# Substitutions in a minibinder against archaeal SRP19

The surface covered by this 94-residue minibinder lay on the archaeal signal recognition particle 19 kDa protein (SRP19). It comprised the target's C-terminal helix, the loop leading into it, and the end of a neighboring helix with its adjoining loop, a region that mixed hydrophobic and charged side chains.

Target sequence: MRITLYSEYFNEKNSRRLGRKINQKAAKNFTNEKLESILRDLKINFSTRKGAYPRTFYNESVIYDIESEIRKSSLIKIIERRLS

Starting binder sequence: SSEEERRALVAEADELIRRVAGLSKRVAAYRAAMKRSGKSDPDEDEDLVDYNGANLHASRVLARLVRDGAPIKKLKSAIAVVAIAYPDVDEMIS

Computed backbone of the complex, before any changes:
Amino acid sequence: MRITLYSEYFNEKNSRRLGRKINQKAAKNFTNEKLESILRDLKINFSTRKGAYPRTFYNESVIYDIESEIRKSSLIKIIERRLS
Amino acid sequence: SSEEERRALVAEADELIRRVAGLSKRVAAYRAAMKRSGKSDPDEDEDLVDYNGANLHASRVLARLVRDGAPIKKLKSAIAVVAIAYPDVDEMIS
Repeated sequence: MRITLYSEYFNEKNSRRLGRKINQKAAKNFTNEKLESILRDLKINFSTRKGAYPRTFYNESVIYDIESEIRKSSLIKIIERRLS
Repeated sequence: SSEEERRALVAEADELIRRVAGLSKRVAAYRAAMKRSGKSDPDEDEDLVDYNGANLHASRVLARLVRDGAPIKKLKSAIAVVAIAYPDVDEMIS
């Protein structure tokens, strides 16, 4: 099953309305390197590509293409706790 | 051998599934105790429910993959997810 994660989901400067999907305290600890480390620890296959997000077009965003059987919302929660 | 590795992974998966089921019962007991004592924090309680729910889902996925005879690579990933999520939830109620 394929899951797409946008780095904007984890950006502390985004409101939840603008796409942040984790609590702000966890988002403060976010880096792309930490997310990639978490995904490797979970033994989850992923690749990255650069993308533009309309609401943050002045910042480059990273898009994660993920192969996993875990539901996207549950995976995001596991990542959130790991960042906390 | 490949057969031995699969057998070991299935045994590990079955143990993790049992542990998650037990943990979920402990989460329910913990939540009830905190409410009875008046010590429940709604924000912390909501987080506990969400994190336990994600762990239960990961455990159900693992159980499905075991039942369906999934490839070793998928079993390893599903095991890793549960093994990493379990301690995070366990810590919250310790």

The binder's second and third helices lay across target L42, I70 and I78, among charged target residues such as E69, K77, E80, R81 and R82. All structures and binding changes here were computed, not measured. Each variant was built from and compared with the best design so far, called the reference, which at first was the starting binder.

## 1. H57→Q

Binder H57, on helix 2, rested against target I70, R71 and S74 and hydrogen-bonded to the R71 backbone. With glutamine in its place, predicted affinity was much lower. The variant could not be placed reliably on the target, so its contacts were unknown. Glutamine can form hydrogen bonds, but it may have been a poor replacement for the flat, rigid ring.

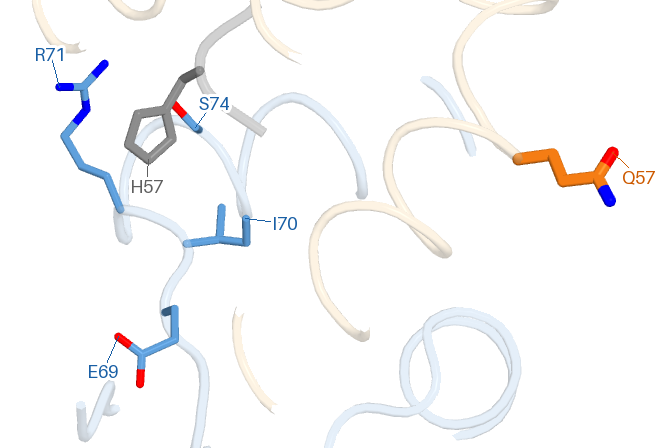
H57→Q overlaid on the reference pose, with the old side chain in gray, the new one in orange, and target E69, I70, R71 and S74 in blue. Only one of the repeated predictions is pictured each time, with dashes for its possible hydrogen bonds; the text follows the consensus of the predictions, so the two can differ.

## 2. S77→N

On binder helix 3, S77 hydrogen-bonded to the backbone of target L42 and K43 and lay against K43. The calculation strongly disfavored asparagine here and produced no trustworthy binding geometry. A serine hydroxyl reaches a backbone only at close range, so there was probably little room for a longer amide.

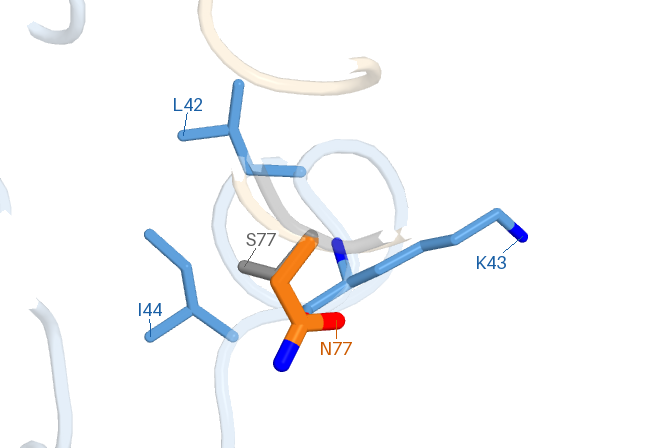
S77→N superimposed on the reference pose, with target L42, K43 and I44.

## 3. D88→S

Binder D88, on helix 3, contacted target R81 and formed a salt bridge with R82. Serine was predicted to weaken binding greatly. The arrangement of the complex became uncertain, but a plausible cost was the removal of a negative charge beside these arginines, which a neutral hydroxyl could not make up for.

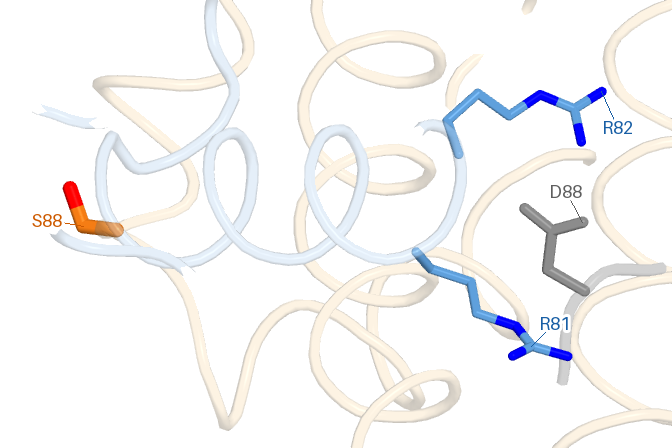
D88→S placed on the reference pose beside target R81 and R82.

## 4. V89→I

Binder V89, on helix 3, had no consistent contact with the target. Isoleucine was favored by the calculation, and this variant became the reference.

I89 made no consistent contact either, but the interface shifted elsewhere. Binder Y51 gained packing with target I78, A54 with target K77, and A58 with target I70. Meanwhile, Y51 lost its packing and hydrogen bond with target E80, and binder H57 lost contact with target S74. The extra methylene may have adjusted the binder's internal packing and thereby how helix 2 met the target.

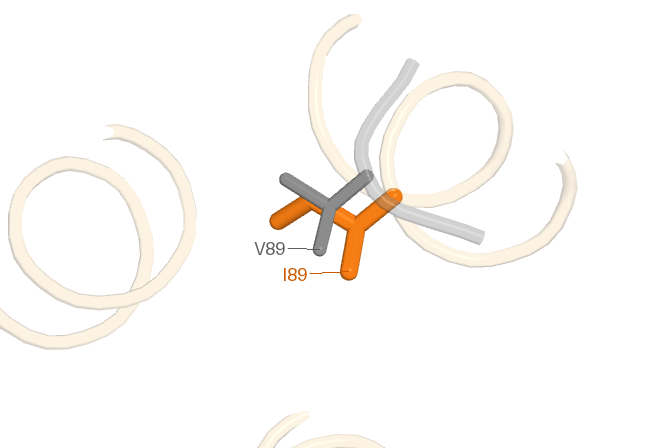
V89→I, with no target residue near enough to be drawn.

## 5. D47→H

Binder D47, on helix 2, sat near target E80, another negative charge. Replacing it with histidine lowered predicted affinity sharply. H47 only grazed target N23 and E80, while binder A54 lost contact with target K77, and binder H57 and A58 with target I70. The bulky ring may have disturbed helix 2 enough to outweigh any relief from repulsion.

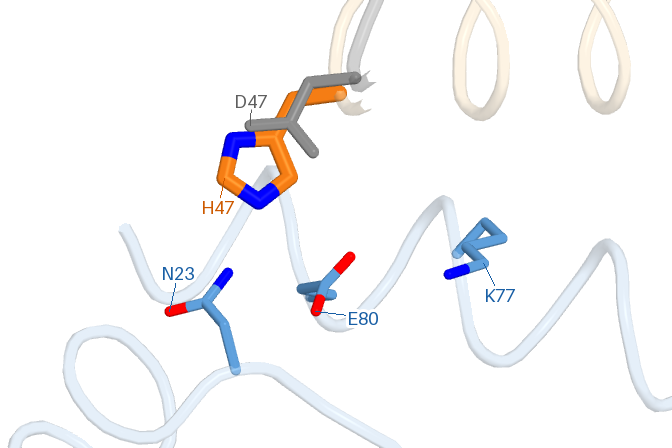
D47→H with target N23, K77 and E80.

## 6. R64→Q

A salt bridge linked binder R64, on helix 2, to target E69. Glutamine was heavily disfavored by the calculation, and no dependable model of the complex emerged. Being shorter and neutral, it presumably could not replace arginine's attraction to this acidic loop residue.

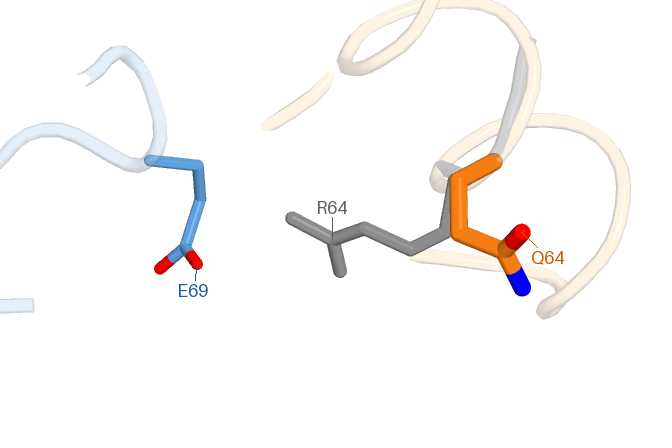
R64→Q overlaid on the reference pose near target E69.

## 7. H57→E

In the reference, binder H57 touched target I70 and R71 and hydrogen-bonded to the R71 backbone. Predicted affinity was far lower with glutamate, and the binder's placement was unresolved. Glutamate lacks a ring and normally cannot donate a side-chain hydrogen bond. Since glutamine had also fared poorly, the missing ring was a likelier common cause than charge alone.

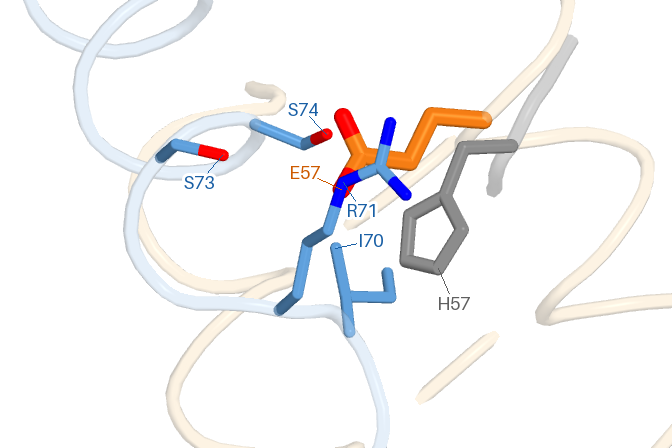
H57→E superimposed on the reference pose, with target I70, R71, S73 and S74.

## 8. S77→T

Binder S77 hydrogen-bonded to the backbone of target L42 and K43, and threonine kept its hydroxyl while adding a methyl group. This was predicted to weaken binding substantially. T77 retained the bond to K43 but lost the bond to L42 and the packing against K43, and binder A54 parted from target K77. Branching probably kept the hydroxyl from sitting as it had in serine.

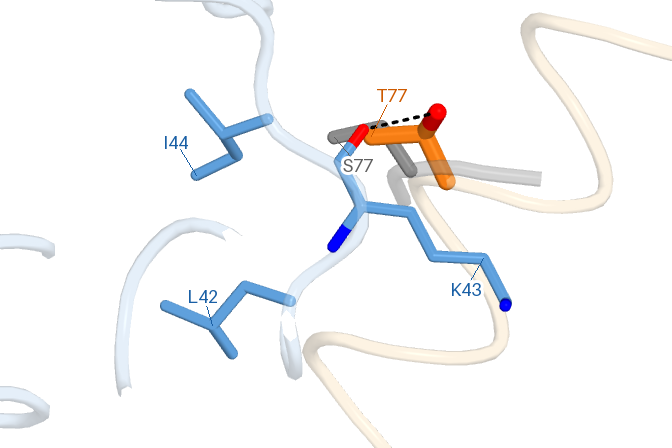
S77→T beside target L42, K43 and I44.

## 9. K74→R

Binder K74, on helix 3, lay against target E69 and formed a salt bridge with it. Arginine preserved the charge, yet the calculation strongly disfavored it. There was no reliable complex whose contacts could explain this. The broader guanidinium group may have fitted poorly where binder R64 already engaged the same glutamate.

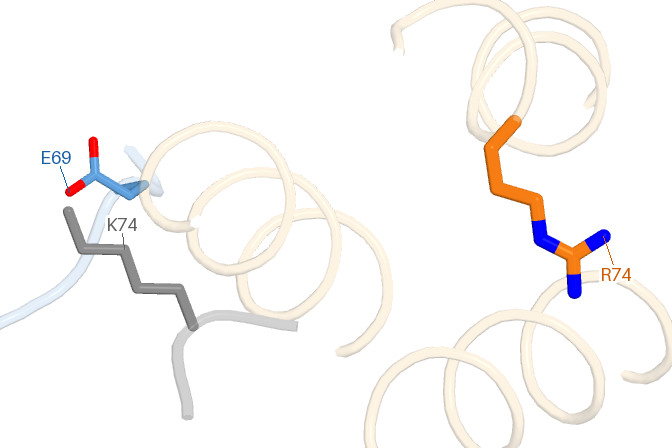
K74→R placed on the reference pose near target E69.

## 10. L65→P

Binder L65, on helix 2, also leaned against target E69. Proline gave much lower predicted affinity and left the binding mode in doubt. Because proline lacks the backbone NH that sustains a helix, it probably distorted helix 2 as well as removing the leucine contact.

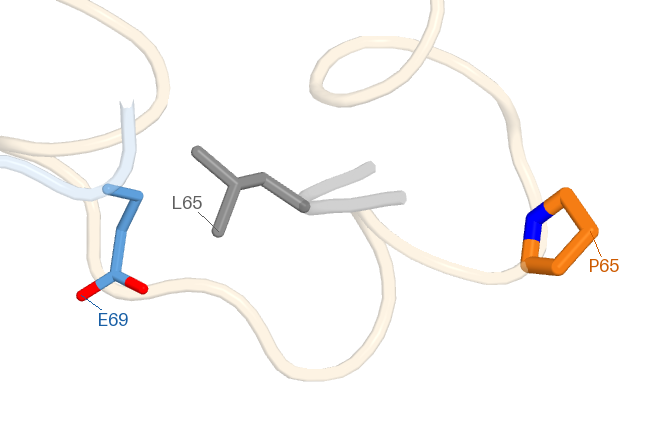
L65→P overlaid on the reference pose, with target E69.

## 11. I84→V

From helix 3, binder I84 reached target D41, L42 and R82. Shortening it to valine was predicted to weaken binding markedly. V84 still touched L42 and R82 but no longer reached D41. Binder H57 and A58 lost contact with target I70, and binder K74 lost its packing with target E69, although H57 regained target S74. Isoleucine's extra length apparently helped seat the wider interface.

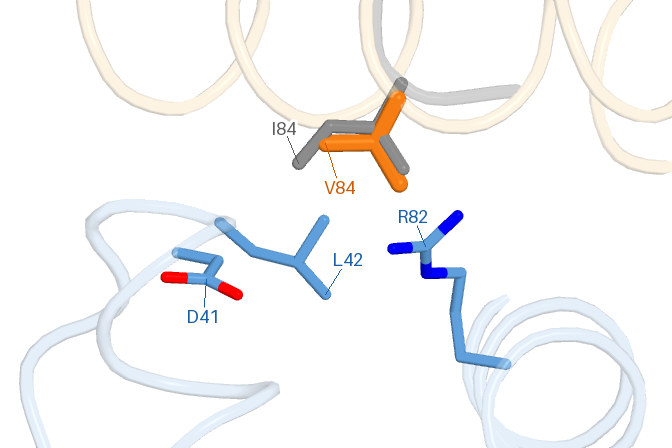
I84→V with target D41, L42 and R82.

## 12. P87→H

Binder P87 lay within helix 3 and made no persistent target contact. Predicted affinity was higher with histidine, so the reference now carried V89→I + P87→H.

H87 only brushed target R82, but neighboring binder D88 gained packing against that arginine. Packing was lost between binder H57 and target I70, and between binder K74 and target E69. With so little direct contact, the benefit may have come from relieving the helix of a proline, though this variant could not separate that effect from the addition of histidine.

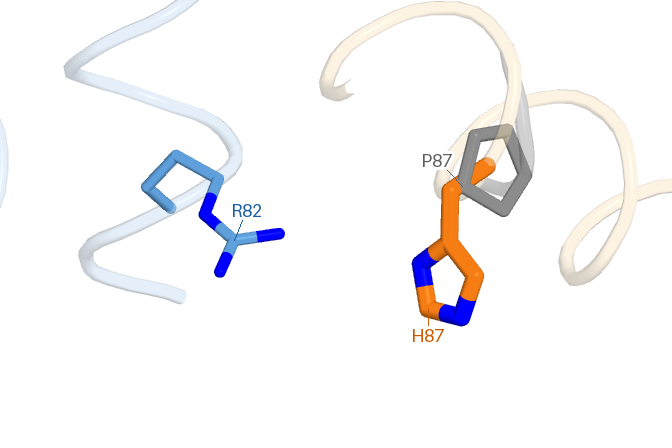
P87→H near target R82.

## 13. S77→T

Threonine was tried again in the updated reference, where binder S77 still touched target K43 and bonded to the backbone of L42 and K43. The calculation again disfavored it by a wide margin, this time without a credible placement for the binder. The change farther along helix 3 had seemingly done nothing to make room for a branched side chain.

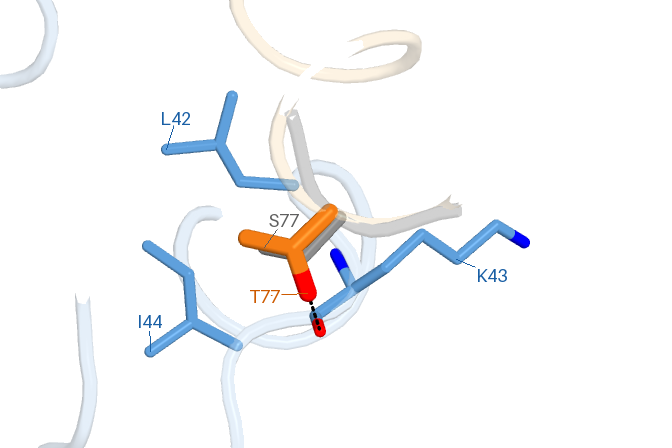
S77→T with target L42, K43 and I44.

## 14. D47→E

Binder D47 remained close to the like charge of target E80, and glutamate extended that side chain by a methylene. Predicted affinity fell steeply. E47 did form a salt bridge with target R81, so the contacts did not explain the result. The longer side chain may have competed with binder E91 for that arginine, or paid a cost in lost flexibility.

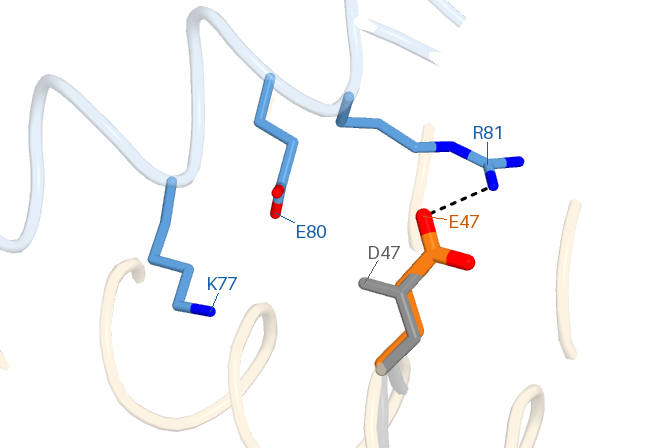
D47→E with target K77, E80 and R81.

## 15. Y51→R

Binder Y51, on helix 2, nestled against target K77, I78 and R81. Arginine was predicted to weaken binding severely, and no convincing complex was obtained. An aromatic ring suits isoleucine and the hydrocarbon stems of basic residues, whereas arginine probably brought repulsion from their positive tips.

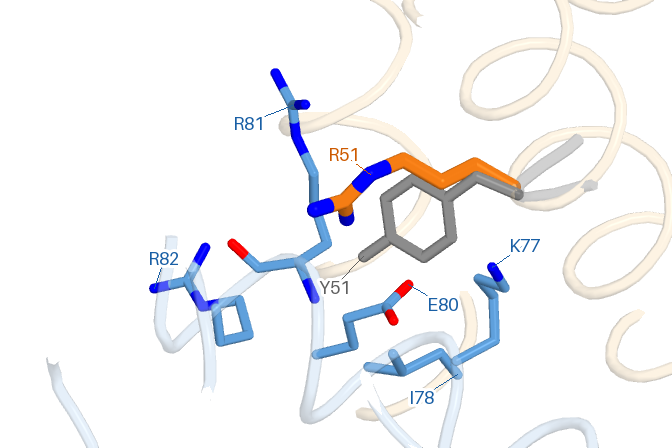
Y51→R superimposed on the reference pose, with target K77, I78, E80, R81 and R82.

## 16. D50→N

On helix 2, binder D50 both packed against target K77 and formed a salt bridge with it. The calculation favored asparagine, making V89→I + P87→H + D50→N the reference.

N50 kept the packing without the salt bridge, and binder A58 lost contact with target I70, so the contacts offered no clear explanation. One possibility is that a neutral amide of similar size was less costly to withdraw from water than a carboxylate.

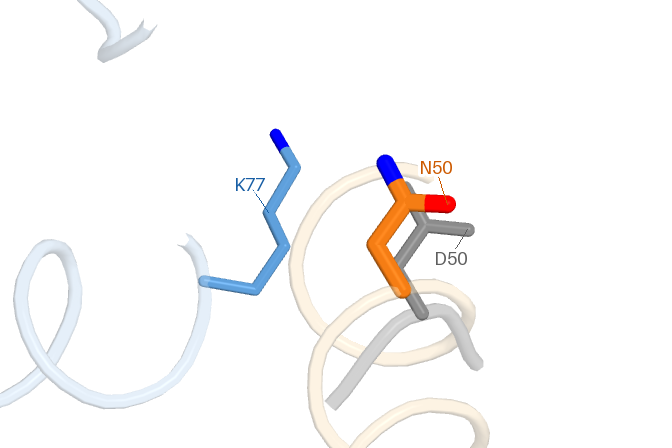
D50→N beside target K77.

## 17. D47→S

Serine replaced binder D47, which still lay near the negative charge of target E80. Predicted affinity was essentially unchanged, and the reference kept aspartate. S47 made only glancing contact with target N23 and E80, while binder A58 regained target I70. Together with histidine and glutamate, this suggested that size mattered more here than charge, although each was tested in a different reference.

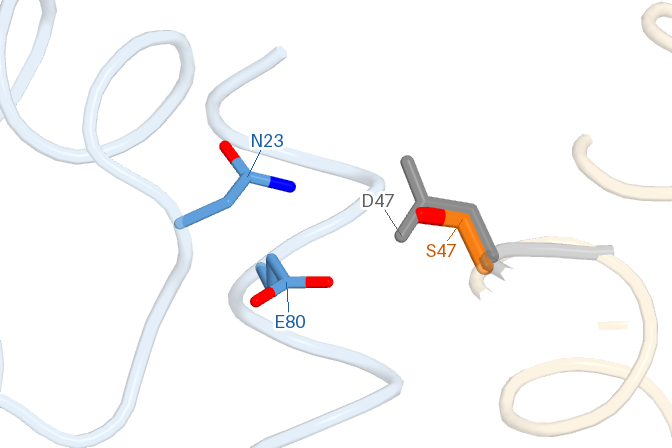
D47→S with target N23 and E80.

## 18. H57→Q

Binder H57 now touched target R71 and S74 and retained its hydrogen bond to the R71 backbone. Glutamine, tried in this setting, lowered predicted affinity, though less drastically than in the starting design, and was not kept.

Q57 contacted R71 and hydrogen-bonded to S74, but the backbone bond was gone. New packing of binder A58 with target I70, K74 with target E69, and V81 with target L75 did not compensate. Histidine's ring likely held its hydrogen-bonding group in a position that flexible side chains could not match.

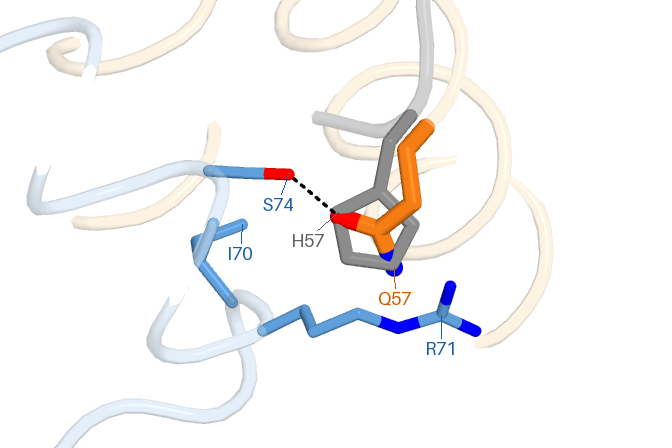
H57→Q with target I70, R71 and S74.

## The resulting design and the target's preferences

The best design carried D50→N + P87→H + V89→I. Its predicted affinity was much higher than that of the starting binder, and its interface was modeled with confidence.

Final binder sequence: SSEEERRALVAEADELIRRVAGLSKRVAAYRAAMKRSGKSDPDEDEDLVNYNGANLHASRVLARLVRDGAPIKKLKSAIAVVAIAYHDIDEMIS

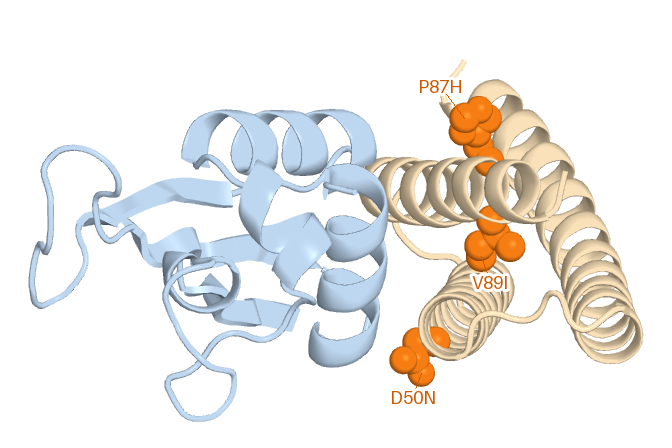
The final complex, with the target in pale blue, the binder in pale orange, and side chains that differ from the start as orange spheres.

The predictions favored keeping the binder's close-fitting residues: histidine at 57 for the backbone of target R71, and a small, unbranched serine at 77 for the backbone of target L42 and K43. They also favored aromatic Y51 against target K77 and R81, with its hydrogen bond to E80 present again in the final model, and the full length of I84 near target D41 and L42. Binder V61, A80, V81 and A85 covered the hydrophobic patch but were never varied.

Among the binder's charges, the calculation preferred R64 and K74 beside target E69, and D88 beside target R82. Salt bridges were not always rewarded, since neutral asparagine was preferred at binder position 50, facing target K77. The other predicted gains came from positions with little or no direct contact, histidine at 87 and isoleucine at 89.

The predictions argued against larger side chains at binder positions 47 and 77, a positive charge at 51, glutamine or glutamate at 57, proline at 65, arginine at 74, a shorter side chain at 84, and removal of the charges at 64 and 88.